Mutating an antibody Fv against a bacterial phosphatase domain protein

The target is a bacterial phosphotyrosine protein phosphatase I domain-containing protein: MTKNMNLLFICSRNKWRSPTAEETWRREAGYNARSAGTSPSAKRTVSAEDIRWADIVFVMEKKHKNILTAKFTRMLDHKAIHILDIPDEYKYMDQELVSELEDKVGRILKTQ

The starting Fv, with its heavy and light chains each numbered sequentially: VH: QITLKESGPTLVKPTQTLTLTCTFSGFLDINEINEDSWIRQPPGKALEWLASIDLADEKWYNPSLKSRLTVTKDTSKNQVVLTMTNMDPVDTATYYCARLLVQRKYYWGQGTLVTVSS VL: DIQMTQSPSSLSTSVGDRVTITCRASQDIEDDLAWYQQKPGKAPKLLIYDASNRASGVASRFSGSGSGTDFTFTISSLQPEDVATYFCQQYYTDLPTFGQGTKLEIK

Folding the sequences together gives this model.
């Protein structure tokens, strides 16, 4: 009750899917949100500080989890990482994407 | 700073398999997010991307060539290897390896010319 | 596949002149475009990424602009060491493709 839950959202380039997730969930009471990318060419590439900051990590696809695990191996051993299975088919704040993120992330947060 | 160097045969005969090795040296952080690529350039023509491999061993291939290409990495030797089967004279090109790091730091090898002829 | 069309194919101009090279994508690539310099016998060197951002250590006379399908690369004042071939590359899709290049020469 004294601390917001820190949500970290990951996709490849940090351009469409993960920034949409960040925007959607930073507005919700009880949460802080950040987003980052796994690609070297991402605007903001995920850092060790992002991993330390996060209470829960959401990745859009399995390949994103694979990169996080390769880079941050032991930092992730006991950290919740959820694969949302949201393909790279959306632009920033697409209504269908927002709805899918609300549904999938919301379902996971209720079980946590 | 890192240095990349391509090595392998400079002359192959048609139908043979080409194997090229990219060796990385200098200051290397094995856990740094990276993407390594092979790119070729036929004489006087545009560059053509062939294959990429990332930190997590995920691989991507040019769809028009993917049946002929294999990319692998050996992190213990700091090497990335390209294999290209069934070489043809149209495959004559300079072959480059390249490493992309965060903040668009891009390192290229010097390139190696591979000539395919009888 | 996304085709990248450059113009002109070659250009001959004088030291100190402003140089403009264009690149057109066959479909919208947003700002996922890079410009490279390649001198004879050398690997390409990245100059501009995301259409308008100069790579680290690149001289301020080099710039880029555009988005969508139409992109422009500019050298504000040509120097003798700028003789090279220049080309664009899109990375909007997972099949990056390159322009044919523009050969730049000094008169």
């Amino acid at each position: 009750m004294t601390k917001n839950m820190n949500l970290l959202f990951i996709c490849s380039r940090n351009k469409w899917r993960s920034p949409t997730a960040e925007e959607t969930w930073r507005r919700e009471a009880g949460y802080n949100a950040r987003s980052a990318g796994t690609s070297p060419s991402a605007k903001r590439t995920v850092s060790a500080e992002d991993i330390r900051w996060a209470d829960i990590v959401f990745v859009m696809e399995k390949k994103h989890k694979n990169i996080l695990t390769a880079k941050f191996t032991r930092m992730l051993d006991h950290k919740a990482i959820h694969i949302l299975d949201i393909p790279d088919e959306y632009k920033y704040m697409d209504q269908e994407l927002v709805s899918e993120l609300e549904d999938k992330v919301g379902r996971i947060l209720k079980t946590q | 700073q890192i240095t990349l160097k391509e090595s392998g045969p400079t002359l192959v005969k048609p139908t043979q398999t080409l194997t090229l090795t990219c060796t990385f040296s200098g200051f290397l952080d094995i856990n740094e997010i990276n993407e390594d690529s092979w790119i070729r350039q036929p004489p006087g023509k545009a560059l053509e991307w062939l294959a990429s491999i990332d930190l997590a061993d995920e691989k991507w291939y040019n769809p028009s060539l993917k049946s002929r290409l294999t990319v692998t990495k050996d992190t213990s030797k700091n090497q990335v290897v390209l294999t290209m089967t069934n070489m043809d004279p149209v495959d004559t090109a300079t072959y480059y390896c390249a490493r992309l790091l965060v903040q668009r730091k891009y390192y290229w090898g010097q390139g190696t010319l591979v000539t395919v002829s009888s | 596949d996304i085709q990248m069309t450059q113009s002109p194919s070659s250009l001959s101009t004088s030291v100190g002149d402003r140089v403009t090279i264009t690149c057109r994508a066959s479909q919208d690539i947003e700002d996922d475009l890079a410009w490279y310099q390649q001198k004879p016998g050398k690997a390409p060197k990245l100059l501009i990424y995301d259409a308008s951002n100069r790579a680290s250590g690149v001289a301020s006379r080099f710039s880029g602009s555009g988005s969508g399908t139409d992109f422009t690369f500019t050298i504000s004042s040509l120097q003798p060491e700028d003789v090279a071939t220049y080309f664009c590359q899109q990375y909007y899709t997972d099949l990056p493709t390159f322009g044919q290049g523009t050969k730049l020469e000094i008169k």

All structures and binding changes here are computed predictions, not measurements.

Design 1 makes heavy R104→H + light E30→D + light Y92→F. Heavy R104 only grazes target P40 and S41, and neither light residue has a steady contact. How does binding respond?

Result: Predicted affinity rises, and this becomes the current lead. Heavy H104 rests against target S41, while light D30 forms a salt bridge with target K15 and packs against W16. Light F92 has no steady partner. The shorter acid may meet the lysine better, though no mutation can be credited alone.

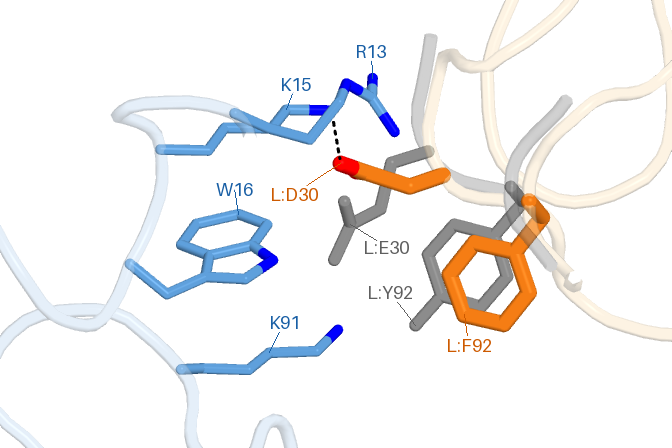
Light E30→D + Y92→F near target R13, K15, W16 and K91, with old side chains gray, new ones orange and target residues blue. Each close-up shows one of several predicted models, with close polar atoms joined by dashes; the text goes by what most predictions agree on, which may be fewer bonds.

In design 2, heavy L101→W enlarges a CDR-H3 residue that just brushes target P40. What follows?

Result: The design is a poorer predicted binder. The tryptophan makes no more contact with target P40 than the leucine, and heavy E32 gains a salt bridge to target K71. These contacts do not explain the decline.

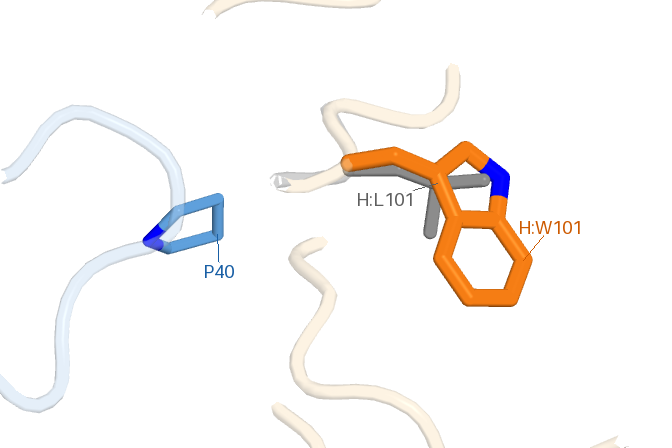
Heavy L101→W beside target P40.

Design 3 combines heavy E35→D + heavy L101→Y + light D30→I. Heavy E35 lies against target P40, heavy L101 brushes it, and light D30 engages target K15 and W16. What is the net effect?

Result: Predicted binding is about level, so the current lead stays. Both heavy positions touch target P40 as before, and light I30 still meets W16. Light positions 30 and 31 lose their salt bridges to target K15. New bridges from heavy E32 to target K71 and light D32 to target K43 may compensate, along with heavy V102 reaching target P40.

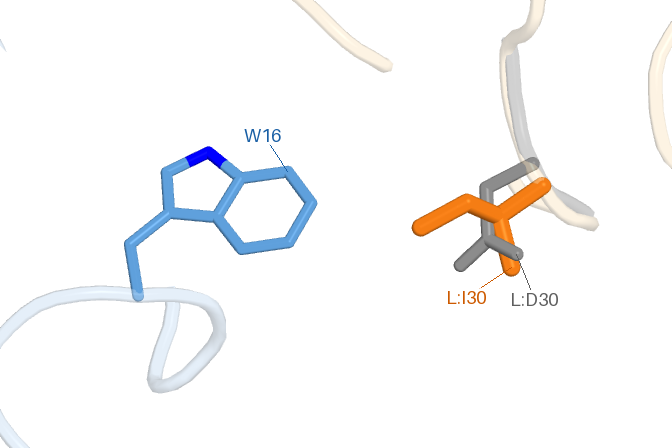
Light D30→I near target W16, with the old binder overlaid on the new pose.

Heavy N34, in CDR-H1, has only a glancing contact with target P40. What happens when design 4 lengthens it with N34→Q?

Result: The calculation shows little preference, and the mutation is not kept. The longer amide still only skims target P40, while light D50 picks up a salt bridge to target K43.

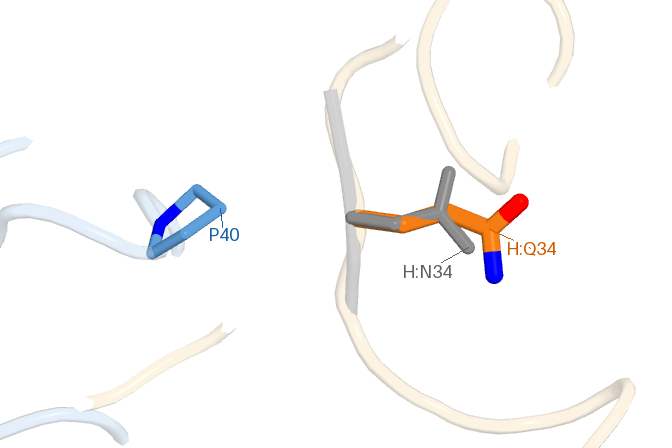
Heavy N34→Q beside target P40.

Design 5 makes heavy A56→L + heavy V102→I + light D32→L. Heavy A56 sits against target N66 and I67, heavy V102 meets T45, and light D32 forms salt bridges with R13 and K15. How does it fare?

Result: Predicted affinity falls sharply, and no reliable bound arrangement emerges. Removing an acid from two basic partners is a plausible cause, as is crowding at heavy 56.

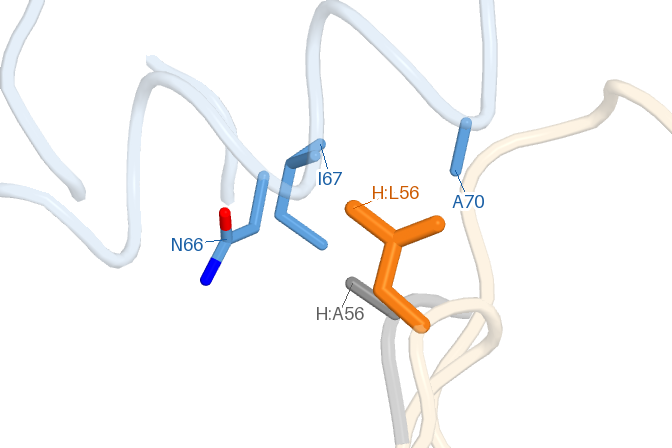
Heavy A56→L overlaid on the earlier pose, near target N66, I67 and A70.

What about design 6, heavy E32→D + I33→F + V102→Y? Heavy E32 grazes target K71, heavy I33 packs against P40, I67 and K71, and heavy V102 rests on T45.

Result: The calculation strongly disfavors it. Heavy D32 has no steady contact, heavy F33 touches target T38, P40 and I67, and heavy Y102 leaves T45 and only brushes P40. Heavy L55 also loses target A70. The rings may fit these sites less well than branched aliphatic side chains.

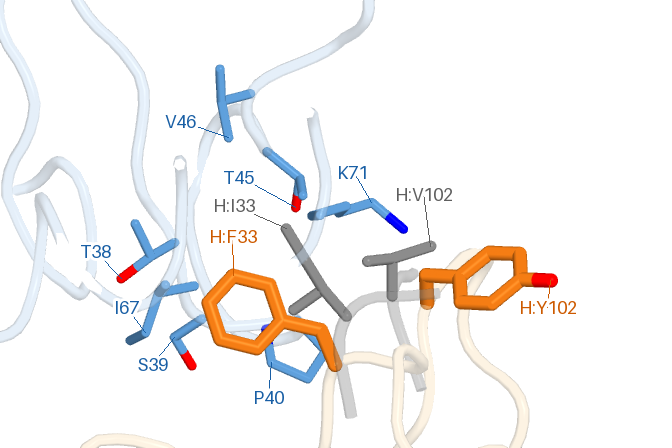
Heavy I33→F + V102→Y among target T38, S39, P40, T45, V46, I67 and K71.

Design 7 carries heavy L28→P + heavy Q103→G + light Y91→D. Heavy L28 has no steady partner, heavy Q103 skims target P40, and light Y91 lies against target R13. Which way does it go?

Result: The set is predicted to impair binding. Neither new heavy residue holds a contact, and light D91 makes a backbone hydrogen bond to target K15. The pose shifts: heavy E35 gains a salt bridge to target R13 and hydrogen bonds to S39 and S41, but heavy D54 leaves target I67 and heavy L55 leaves A70 and K71. That lost helix packing may outweigh the polar gains.

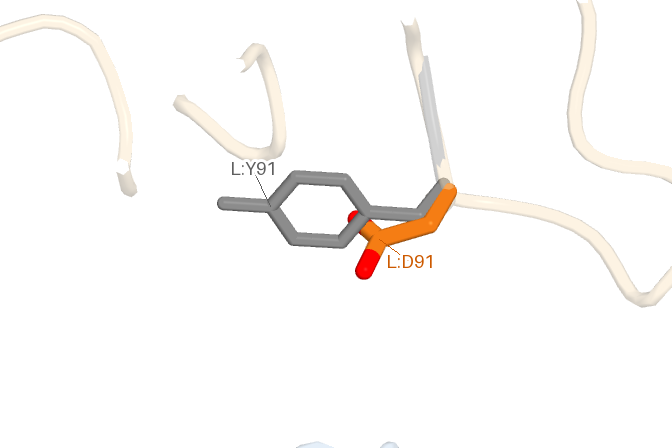
Light Y91→D, with the old binder overlaid on the new pose and no target residue near enough to draw.

Design 8 makes heavy D54→F + heavy H104→Y + light Y91→E, replacing residues that touch target I67, S41 and R13, respectively. What is expected?

Result: Predicted affinity falls. Heavy F54 spreads over target T38, S39, P40 and I67, heavy Y104 disengages, and light E91 makes a backbone hydrogen bond to target K15. The pose shifts, giving heavy E35 the same polar contacts as in design 7, while heavy I33 loses target P40 and I67 and heavy L55 loses A70. Both designs put an acid at light 91, which may drive the shift.

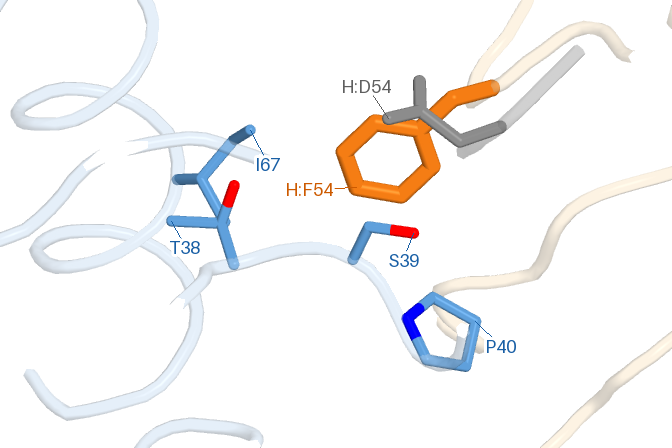
Heavy D54→F near target T38, S39, P40 and I67, with the old binder overlaid on the new pose.

In design 9, heavy E35→L replaces the CDR-H1 acid lying against target P40. How does it compare?

Result: It is a better predicted binder and becomes the current lead. The leucine keeps that contact, heavy I33 reaches target T45, light D50 forms a salt bridge with K43, and light F92 gains a backbone hydrogen bond to R13. A nonpolar side chain probably suits the proline ring better than a carboxylate, which is costly to strip of water.

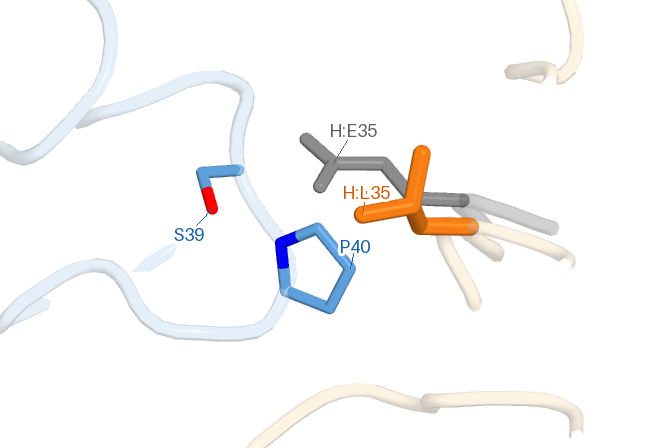
Heavy E35→L beside target S39 and P40.

Design 10 repeats heavy N34→Q, now next to heavy L35. The asparagine still only grazes target P40. What happens this time?

Result: Predicted affinity drops steeply, with no dependable pose. The same mutation is neutral beside heavy E35, so room for the longer amide seems to depend on its neighbor.

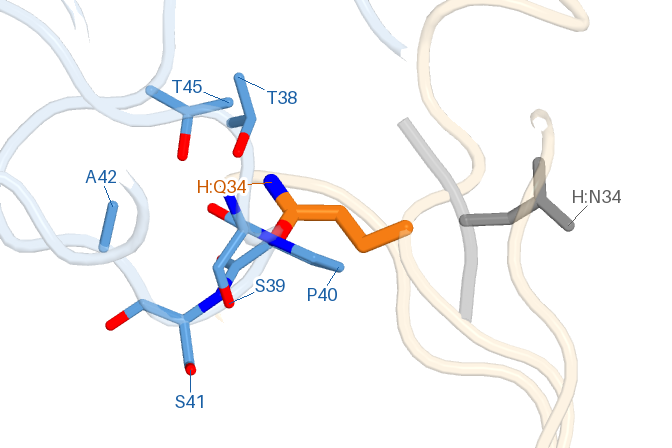
Heavy N34→Q overlaid on the earlier pose, near target T38, S39, P40, S41, A42 and T45.

Design 11 makes heavy I33→V + heavy V102→I + light Y91→F. Heavy I33 spans target P40, T45 and I67, heavy V102 meets T45, and light Y91 lightly touches R13 and S41. What is the outcome?

Result: This is a much poorer predicted binder. Heavy V33 keeps only target P40, although heavy I102 touches P40 and T45, and light F91 gains packing and a backbone hydrogen bond with R13. The shorter reach at heavy 33 may be responsible, but it is not tested alone.

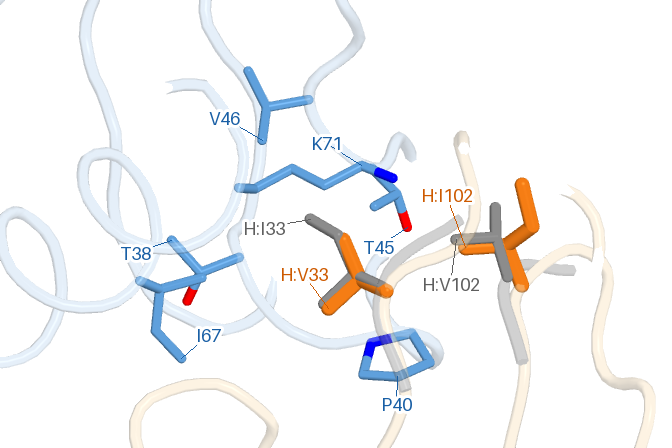
Heavy I33→V + V102→I among target T38, P40, T45, V46, I67 and K71.

Heavy I30, in CDR-H1, has no steady target contact. What does I30→Q do in design 12?

Result: Predicted affinity is essentially unchanged, and the current lead stands. The glutamine finds no partner either, suggesting that polarity matters little here.

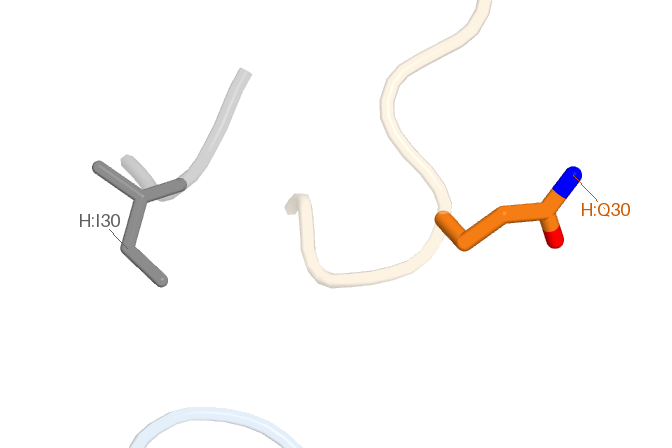
Heavy I30→Q, with the old binder overlaid on the new pose and no target residue near enough to draw.

Design 13 combines heavy E32→D + light D32→Y + light D50→K. Heavy E32 brushes target K71, while light D32 pairs with target R13 and K15, and light D50 with K43. How does the calculation respond?

Result: It heavily disfavors the design and cannot place it reliably. The likely reason is that acids are taken from basic partners, with a lysine added where it could repel target K43.

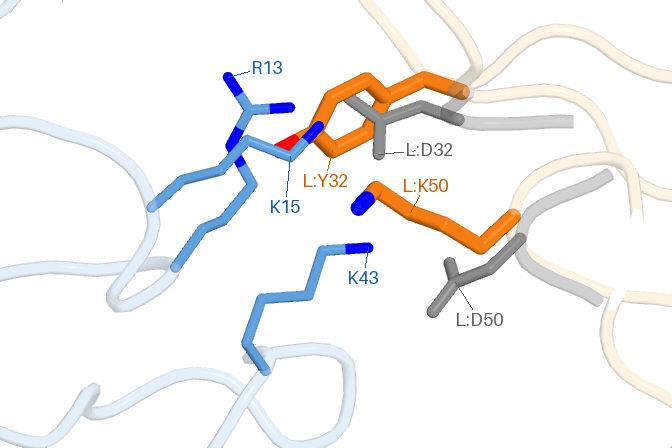
Light D32→Y + D50→K overlaid on the earlier pose, near target R13, K15 and K43.

Design 14 makes heavy D54→W + heavy A56→F + light Y91→H. Both CDR-H2 residues rest on target I67, heavy A56 also meets N66, and light Y91 skims R13 and S41. Where does binding go?

Result: The mutations are predicted to impair binding severely, leaving no trustworthy pose. Large rings may not fit where CDR-H2 meets the target helix, though the histidine could contribute.

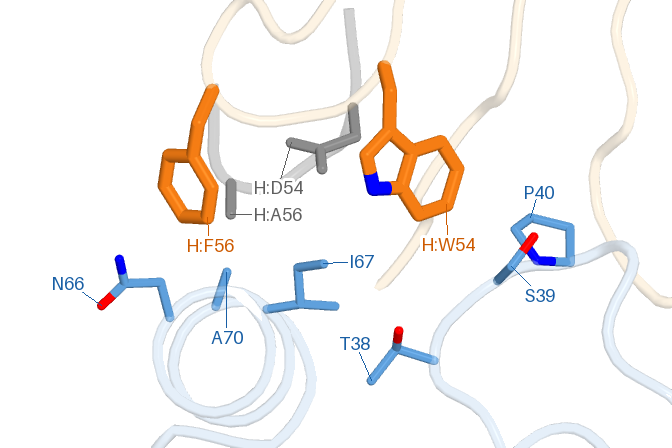
Heavy D54→W + A56→F near target T38, S39, P40, N66, I67 and A70.

In design 15, light R54→L removes a CDR-L2 charge that has no steady target partner. What is the effect?

Result: Predicted binding hardly moves, and the mutation is not carried forward. The leucine also makes no lasting contact, consistent with a position outside the interface.

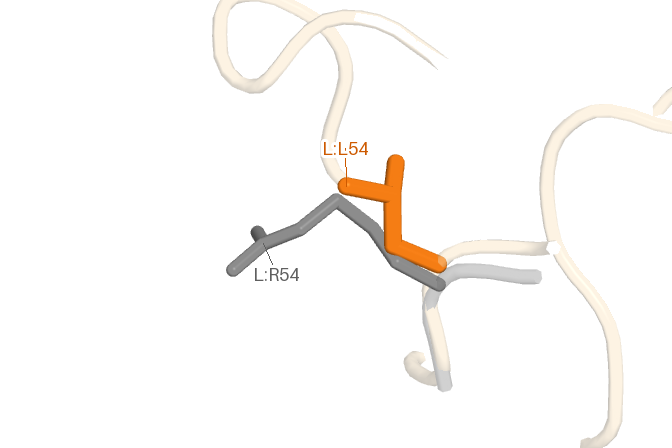
Light R54→L, with no target residue near enough to draw.

Heavy Q103, in CDR-H3, only grazes target P40. How does Q103→G fare alone, in design 16?

Result: Predicted affinity falls a long way, and the bound arrangement becomes uncertain. So faint a contact hardly explains this, but glycine's flexibility may unsettle the loop.

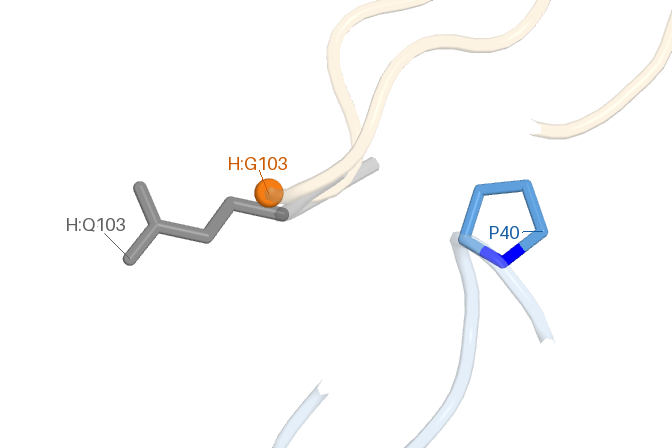
Heavy Q103→G overlaid on the earlier pose, beside target P40.

Design 17 makes heavy L55→F + light D30→N + light D32→K. Heavy L55 lies against target A70 and K71, light D30 engages K15 and W16, and light D32 pairs with R13 and K15. What comes of it?

Result: It is a far poorer predicted binder, without a reliable pose. Neutralizing one acid and reversing another beside target R13 and K15 probably hurts, and the phenylalanine's share cannot be separated.

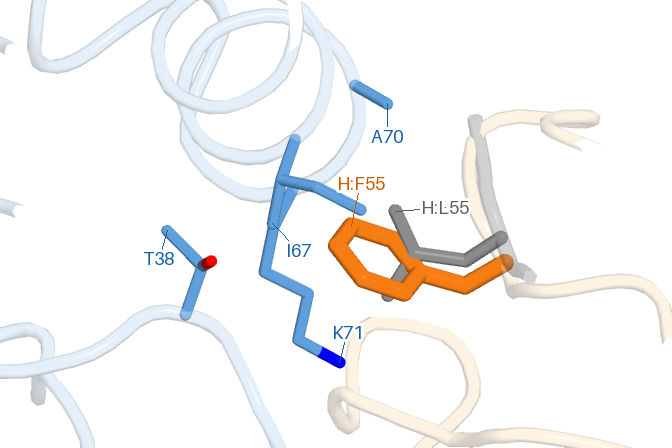
Heavy L55→F overlaid on the earlier pose, near target T38, I67, A70 and K71.

The best overall is design 9, a far better predicted binder than the start, with a confidently modelled interface. It carries heavy E35→L + heavy R104→H + light E30→D + light Y92→F: VH: QITLKESGPTLVKPTQTLTLTCTFSGFLDINEINLDSWIRQPPGKALEWLASIDLADEKWYNPSLKSRLTVTKDTSKNQVVLTMTNMDPVDTATYYCARLLVQHKYYWGQGTLVTVSS VL: DIQMTQSPSSLSTSVGDRVTITCRASQDIDDDLAWYQQKPGKAPKLLIYDASNRASGVASRFSGSGSGTDFTFTISSLQPEDVATYFCQQYFTDLPTFGQGTKLEIK

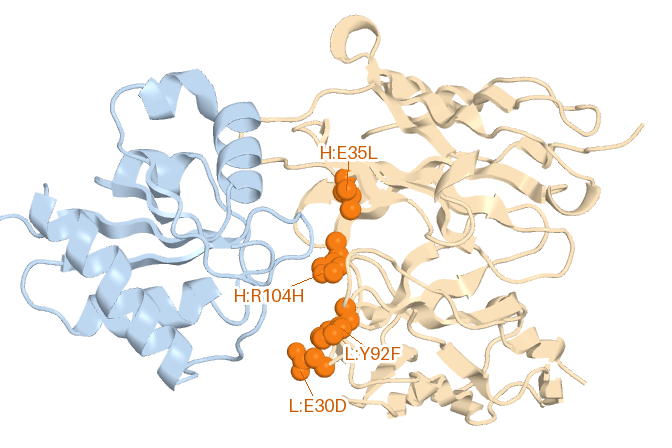
The final complex, with the target pale blue, the binder pale orange and side chains that differ from the start as orange spheres.

The predictions favor an acidic light chain facing the target's basic loop residues, with aspartates at light 30, 31, 32 and 50 pairing with target R13, K15 and K43. Around target P40 and T45 they favor aliphatic side chains: heavy I33, L35, L100 and V102, with the leucine at 35 supported by a single mutation. Heavy D54, L55 and the small A56 cover the target helix at N66, I67, A70 and K71. Heavy H104 rests on target S41, and light F92 adds a backbone hydrogen bond to target R13.

The calculation disfavors designs that remove the acid at light 32, put an acid at light 91, place aromatic rings at heavy 54 to 56, or resize heavy 33 and 102, though all of these lessons come from combined mutations. Single mutations argue against tryptophan at heavy 101, glycine at heavy 103 and, beside heavy L35, glutamine at heavy 34, even though these positions scarcely touch the target.